The target is an Asp23/Gls24 family envelope stress response protein from Mycoplasmopsis pullorum, possibly a single domain of it. The binder is a 126-residue nanobody, numbered sequentially rather than by an antibody scheme.

Target sequence: MNIQEAKEIFLNVLNSTPGIAEIHPIHGSVSIENDDVKEKEIDILDMLVVEEVNKSWEFKCRVNILHGISAKQLINGIYKQLSFVLKKHDISKFNLRVYVKGVSYE

Starting nanobody: QVQLVESGGGLVQAGGSLRLSCAVSGRTSLTFAVGWFRQAPGKEREFVATIQWLLGGTLYADSVKGRFTISRDTAKNMVFLQMNSLKIEDTALYYCAVQKLKLNPNPIDPREYDYWGQGTQVTVSS

Predicted starting complex, target first:
């Protein structure tokens, strides 16, 4: 499994997670200086940070969550779904870091 | 690019069953969801069912819940809609559609689907 495939898995899990309102770029993961030509299209996978060091994977995202949602339960749900998929790729060691940018009402 | 071909439509009596198939070809690695939508004459296209390509989670319109079952075979790039206990109001042109992986997708909104088949007609008679 390469970094691109891992990012695809990660975004699929995030998009399947109830209570995530928005996904935001993490600093240093997005290039935007060329967006004027393509009306500011951003590769959505560049909003996520995925790294692999010594077969230990790290997954990072930055999100807004819906008002009234338990951040702990949401993060645990992401972890469980990600763990389920990654086991199919023989990956048992990984870290998940979810940065909550804010809360969305509506 | 992704191409979709629906099959399995036809004429059936009320209370009967049909199984629709959708062959998905092309690059499917960036697919978030595959859905079935339908359009009766003079009406807007409406959501029927969707399945998440990677995780297999399903969602159904209330009008079909308990009667229709969506499934997929990722090895064969196929999506199916098993339609049981068909009613006259299920008569419509049924479309298969692919929603690409993107930020904050809405899988029940037909405007958020990127590729569409030509449709297969389902006609339910009394």
């Amino acid at each position: 499994m390469n970094i691109q495939e891992a990012k695809e898995i990660f975004l699929n899990v995030l998009n399947s997670t109830p209570g995530i309102a928005e996904i935001h770029p993490i600093h240093g993961s997005v290039s935007i200086e060329n967006d004027d030509v393509k009306e500011k299209e951003i590769d959505i996978l560049d909003m996520l940070v995925v790294e692999e060091v010594n077969k230990s994977w790290e997954f990072k995202c930055r999100v807004n969550i819906l008002h009234g949602i338990s951040a702990k339960q949401l993060i645990n749900g992401i972890y469980k779904q990600l763990s389920f998929v990654l086991k199919k790729h023989d990956i048992s060691k990984f870290n998940l870091r979810v940065y909550v940018k804010g809360v969305s009402y509506e | 690019q992704v191409q979709l071909v629906e099959s399995g439509g036809g004429l059936v009596q009320a209370g009967g069953s049909l199984r629709l198939s959708c062959a998905v070809s092309g690059r499917t690695s960036l697919t978030f969801a595959v859905g079935w939508f339908r359009q009766a004459p003079g009406k807007e296209r409406e959501f029927v069912a969707t399945i998440q390509w990677l995780l297999g989670g399903t969602l159904y319109a209330d009008s079909v819940k308990g009667r229709f079952t969506i499934s997929r075979d990722t090895a064969k790039n196929m999506v199916f809609l098993q339609m049981n206990s068909l009613k006259i109001e299920d008569t419509a042109l049924y479309y298969c559609a692919v929603q690409k992986l993107k930020l904050n997708p809405n899988p029940i909104d037909p405007r958020e689907y990127d590729y569409w088949g030509q449709g297969t007609q389902v006609t339910v008679s009394s």

The site centers on the target helix carrying E8, I9, L11, N12, V13, N15 and S16, with I20, I23 and the stretch from D43 to M47 nearby. All structures and outcomes here are computed, and none comes from an assay.

Each variant mutates the parent sequence, meaning the best nanobody so far, and is compared with it.

Problem: Would the L55D/L101F variant be predicted to bind less well than the parent sequence?

Solution: Yes, less well. In the parent, CDR2 residue L55 rests on target V13, and CDR3 residue L101 lies against target E8, L11 and N12. The variant has no reliable pose from which to read new contacts. A charge beside valine or a rigid ring against the helix could each be responsible.

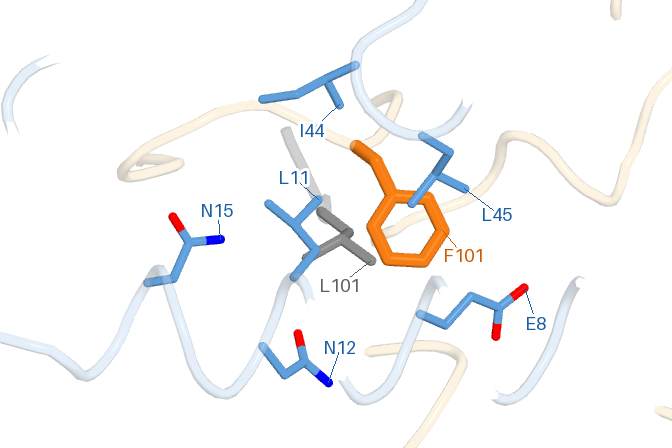
L101F near target E8, L11 and N12, with the old side chain gray, the new one orange and target residues blue. Only one of the repeated predictions is pictured each time, with dashes for its possible hydrogen bonds; the discussion ignores those that don't recur across predictions.

Problem: True or false: T31S/L55I strengthens predicted binding.

Solution: False; predicted binding gets weaker. Binder T31, in CDR1, only grazes target N12, while L55 meets target V13. Isoleucine is just as hydrophobic but branches nearer the backbone, which may spoil the fit. The variant's placement is uncertain, and T31S may contribute.

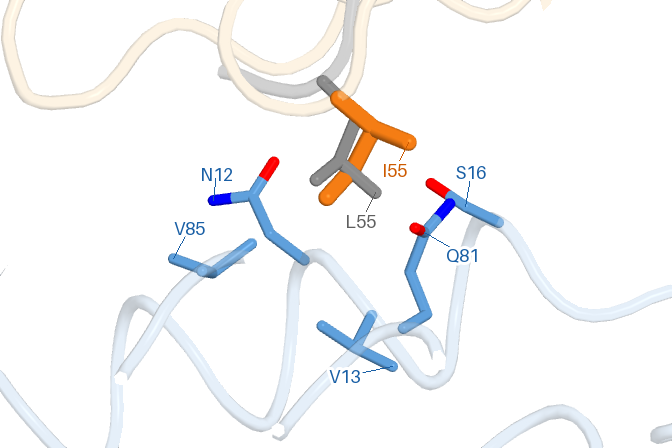
L55I with target N12, V13 and S16.

Problem: How does predicted binding shift, if at all, with Q52R/N104F?

Solution: It shifts sharply downward. Binder Q52 in CDR2 hydrogen-bonds to target S16, while N104 in CDR3 touches target E22 and bonds through its backbone to target N15. Both replacements are bulkier, and arginine may overshoot the serine, but no dependable complex emerges to show this.

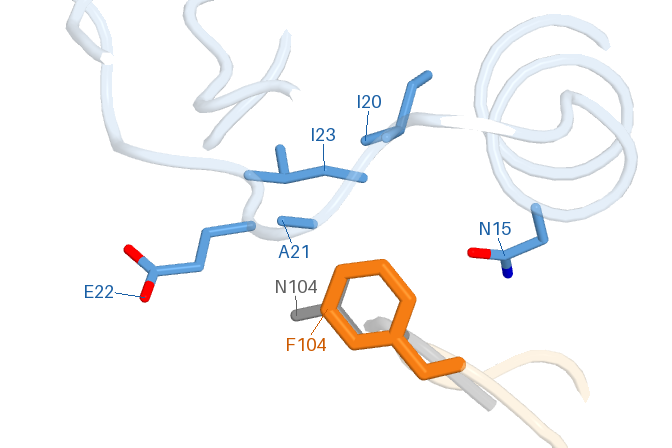
N104F with target N15, I20, E22 and I23.

Problem: Is L103Q/P105L expected to bind less well than the parent?

Solution: Yes, much less well. Binder L103 nestles among target I23, I44 and M47, and P105 leans on target N15. Glutamine brings a polar amide to a greasy patch, and losing proline may loosen CDR3. Both are inferences, since the variant's pose is unresolved.

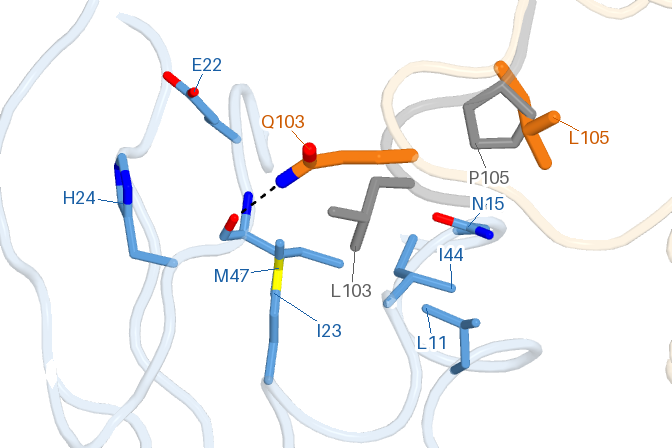
L103Q/P105L with target N15, I23, I44 and M47.

Problem: True or false: L55G/K102L improves modelled binding.

Solution: False; modelled binding is far weaker, with no trustworthy pose. Glycine removes the side chain that covers target V13. Binder K102 bonds to target N15 through its backbone, which leucine could also do, so lost packing at 55 is the simpler explanation, though the lost charge may matter.

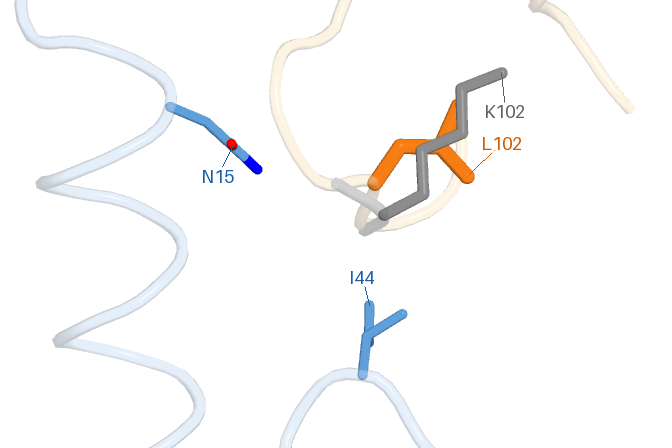
K102L laid onto the parent's pose, with target N15 and I44.

Problem: Which way, if any, does L55I/L103S move predicted binding?

Solution: Steeply downward, and the model cannot place the variant firmly. Serine is too short and polar to replace leucine against target I23, I44 and M47. L55I, beside target V13, costs less when paired with T31S, which points toward L103S as the heavier burden.

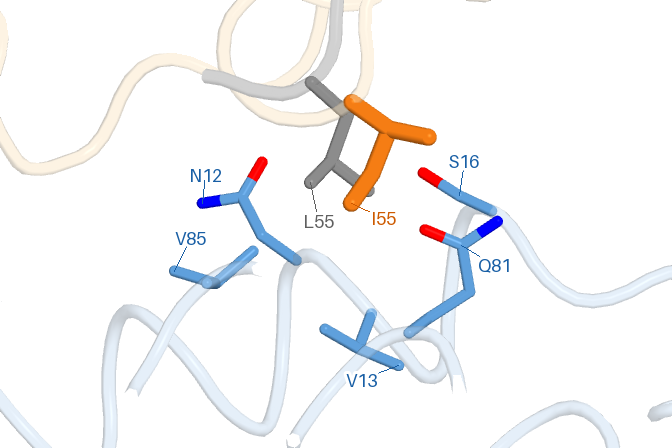
L55I with target V13, Q81 and V85.

Problem: Would T31Y/L101V be predicted to bind less well than the parent?

Solution: Yes, less well. Tyrosine adds a large ring where threonine just brushes target N12, and valine shortens the side chain spanning target E8, L11 and N12. Crowding or a gap is plausible, but the pose is too uncertain to tell.

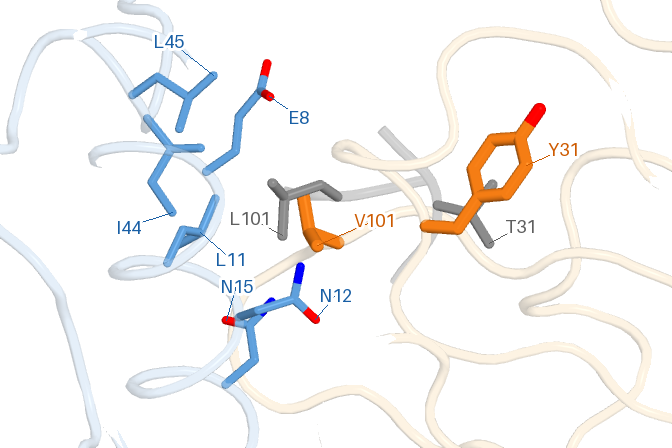
T31Y/L101V with target E8, L11 and N12.

Problem: True or false: L101F/L103M strengthens computed binding.

Solution: False; computed binding falls a long way, and no clear pose remains. The parent's leucines cover the helix around target L11 and the neighboring I23, I44 and M47 patch. Both replacements are hydrophobic, so this surface seems to care about shape as well as greasiness.

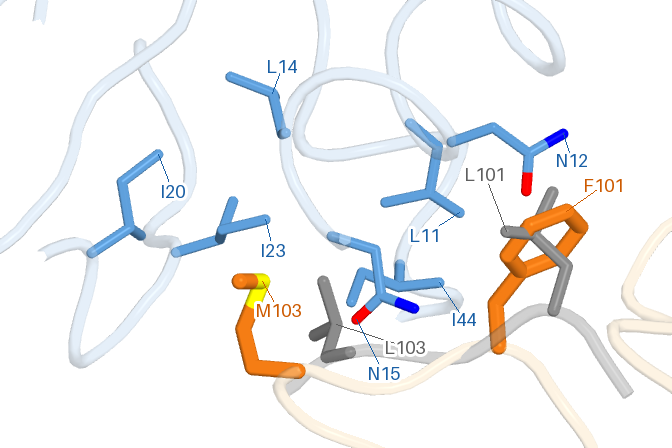
L101F/L103M with target L11, N15, I23 and I44.

Problem: Can you tell how predicted binding shifts with L101F/L103V?

Solution: It shifts far downward, again without a settled pose. Valine may fall short of target I23, I44 and M47. With L101F held constant, neither a shorter nor a more flexible side chain at binder position 103 gives a workable pairing.

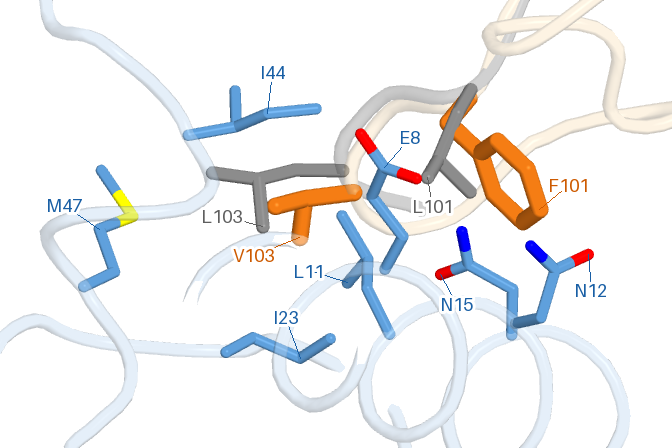
L101F/L103V laid onto the parent's pose, with target L11, I23, I44 and M47.

Problem: Is L103R/P105L expected to bind less well than the parent?

Solution: Yes, far less well. Arginine brings a charge to the hydrophobic patch around target I23 and I44, where burying it would be costly. The proline against target N15 also goes. With no credible pose, the two effects cannot be separated.

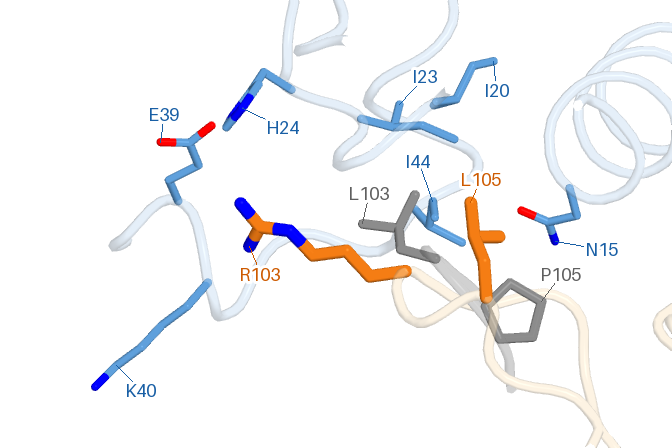
L103R/P105L with target N15, I23 and I44.

Problem: True or false: L55I/R111E improves predicted binding.

Solution: False; predicted binding weakens, and the variant's position is doubtful. Binder R111 in CDR3 has no lasting contact with the target, so reversing its charge probably acts indirectly, if at all. L55I now recurs in losses with different partners, suggesting that target V13 is better matched by leucine.

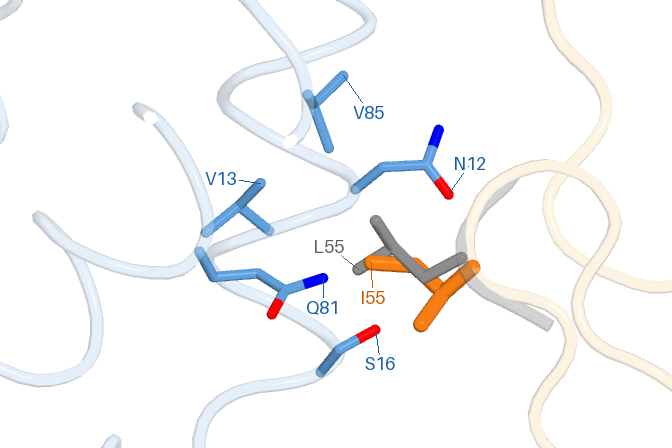
L55I with target N12, V13 and S16.

Problem: What happens to modelled binding with L103I/P105R?

Solution: It drops sharply, leaving no dependable pose. Isoleucine changes only the branching that meets target I23, I44 and M47, whereas arginine replaces a compact ring against target N15 with a long, charged chain. Either the patch is very selective, the loop needs its proline, or both.

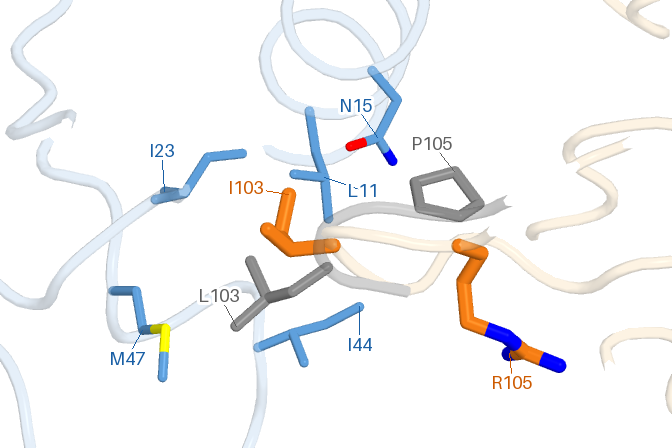
L103I/P105R laid onto the parent's pose, with target N15, I23, I44 and M47.

Problem: Would L54G/L101V be predicted to bind less well than the parent?

Solution: Yes, much less well. Binder L54 in CDR2 covers target I9 and N12, and L101 also touches that asparagine. Trimming both probably leaves the helix poorly covered, though no firm pose confirms it. The loss exceeds that of T31Y/L101V, hinting that L54 matters.

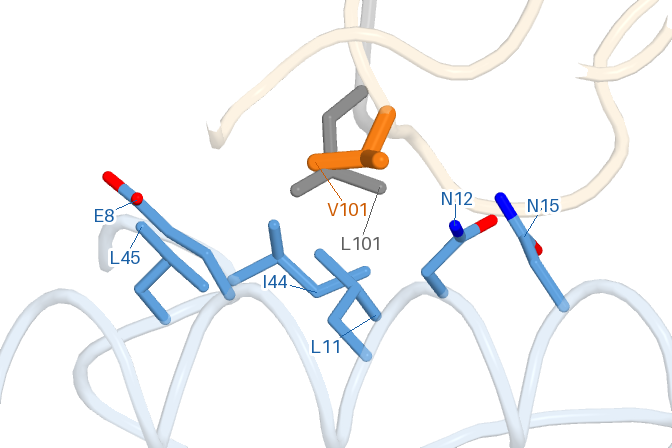
L101V with target E8, L11 and N12.

Problem: True or false: L30R/F32Y strengthens predicted binding.

Solution: True, predicted binding improves. In CDR1, L30 simply lies against target E8. R30 keeps that contact, reaches target L45 and forms a salt bridge with target D43. Y32 rests on target N15 as F32 does. A long cation suits this acidic edge and is the likelier source of the gain, though neither mutation is tested alone. Both enter the parent sequence.

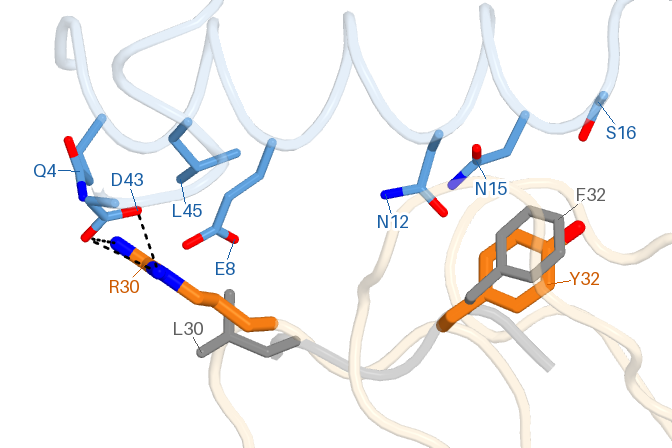
L30R/F32Y with target E8, N15, D43 and L45.

Problem: How does predicted binding shift, if at all, with L101A/K102R?

Solution: It shifts far downward from the new parent, and the pose becomes unreliable. Alanine removes most of the side chain lying on target E8, L11 and N12. Arginine preserves the charge at 102 and could keep the backbone bond to target N15, so L101A is the stronger suspect.

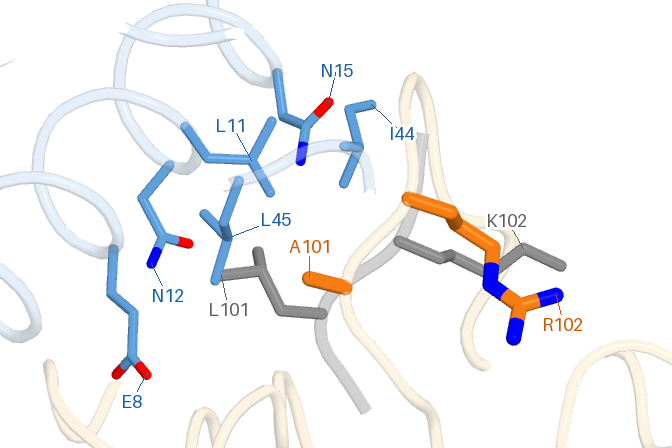
L101A/K102R with target E8, L11, N12 and N15.

Problem: Is K102R/N104M expected to bind less well than the parent?

Solution: No, it is expected to bind far better. Both positions keep their backbone hydrogen bonds to target N15. M104 adds packing against target I20 and I23, and binder Y32 gains contact with target N12.

Flexible, nonpolar methionine plausibly suits those isoleucines better than asparagine does, although K102R may share the credit. Arginine is evidently tolerated at 102, which strengthens the case against L101A. K102R and N104M join the parent sequence.

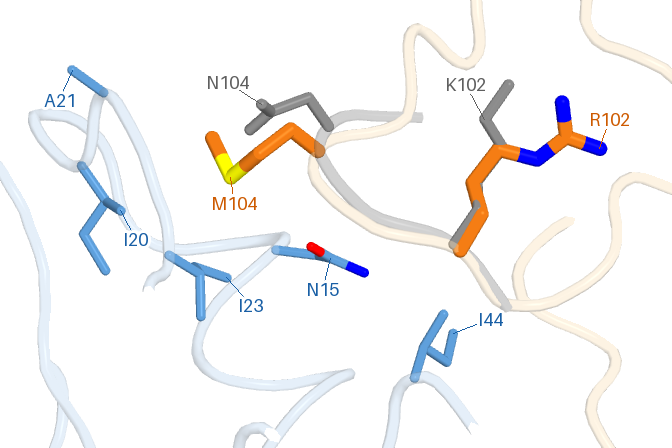
K102R/N104M with target N15, I20 and I23.

Problem: True or false: L101Y/M104H improves computed binding.

Solution: False; computed binding gets weaker. Y101 still touches target E8 and L11 but trades N12 for L45. H104 keeps the backbone bond to target N15 and bonds to the backbone of target I20, but gives up methionine's packing on I20 and I23.

CDR1 changes too. R30 loses a salt bridge it makes with target E8 in the parent, while gaining a hydrogen bond to target Q4, packing on D43 and a salt bridge with D46. Y32 loses its packing on target N12 and N15. The new polar contacts apparently do not repay these losses.

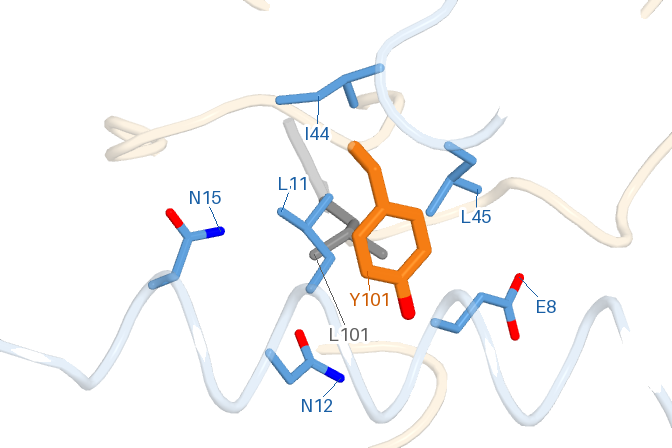
L101Y with target E8, L11, N12 and L45.

Problem: Which way, if any, does L101P/P105Y move predicted binding?

Solution: Steeply downward, with no convincing pose. Proline at 101 shortens the side chain facing target E8, L11 and N12 and constrains the backbone, while tyrosine at 105 removes a constraint and adds bulk beside target N15. CDR3 may well change shape.

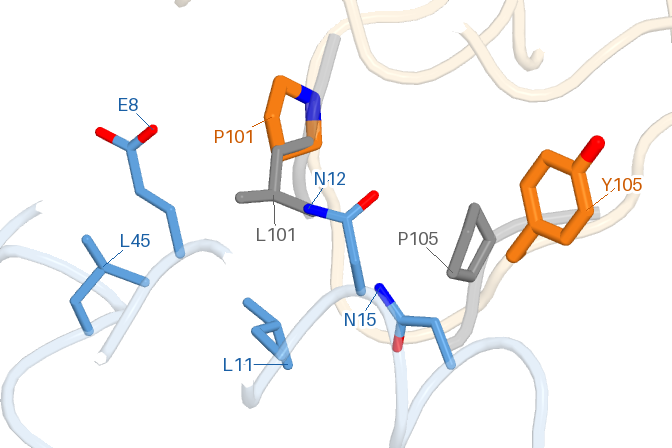
L101P/P105Y laid onto the parent's pose, with target E8, L11, N12 and N15.

The best design is L30R/F32Y/K102R/N104M, predicted to bind far better than the starting nanobody and modelled with a confident interface.

Final nanobody: QVQLVESGGGLVQAGGSLRLSCAVSGRTSRTYAVGWFRQAPGKEREFVATIQWLLGGTLYADSVKGRFTISRDTAKNMVFLQMNSLKIEDTALYYCAVQKLRLMPNPIDPREYDYWGQGTQVTVSS

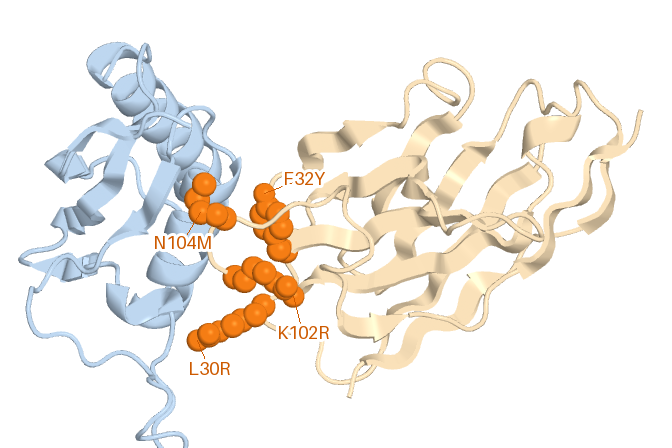
The final complex, with the target pale blue, the binder pale orange and the mutated side chains as orange spheres.

Because mutations always come in pairs, preferences at single positions remain inferences. The predictions favor a hydrophobic core of binder leucines: L54 on target I9 and N12, L55 on V13, L101 on E8, L11 and N12, and L103 on L11, I23, I44 and M47. Methionine at binder position 104 extends that core to target I20 and I23.

Around the core, they favor arginine at 30, forming salt bridges with target E8 and D43, and tyrosine at 32, lying on target N12 and N15. Binder Y32 and Q52 both hydrogen-bond to target S16. Target N15 is held by the backbones of binder R102 and M104, with P105 alongside.

The predictions argue against replacing any of those leucines, even with another hydrophobic residue. Every variant altering L103 or P105 suffers a large predicted loss, and those with a ring at 104 or arginine at 52 also fare worse. The favored approach is to preserve the leucines and the proline, then add reach at the edges, with positive charge toward the target's acidic residues and a flexible nonpolar chain toward I20 and I23.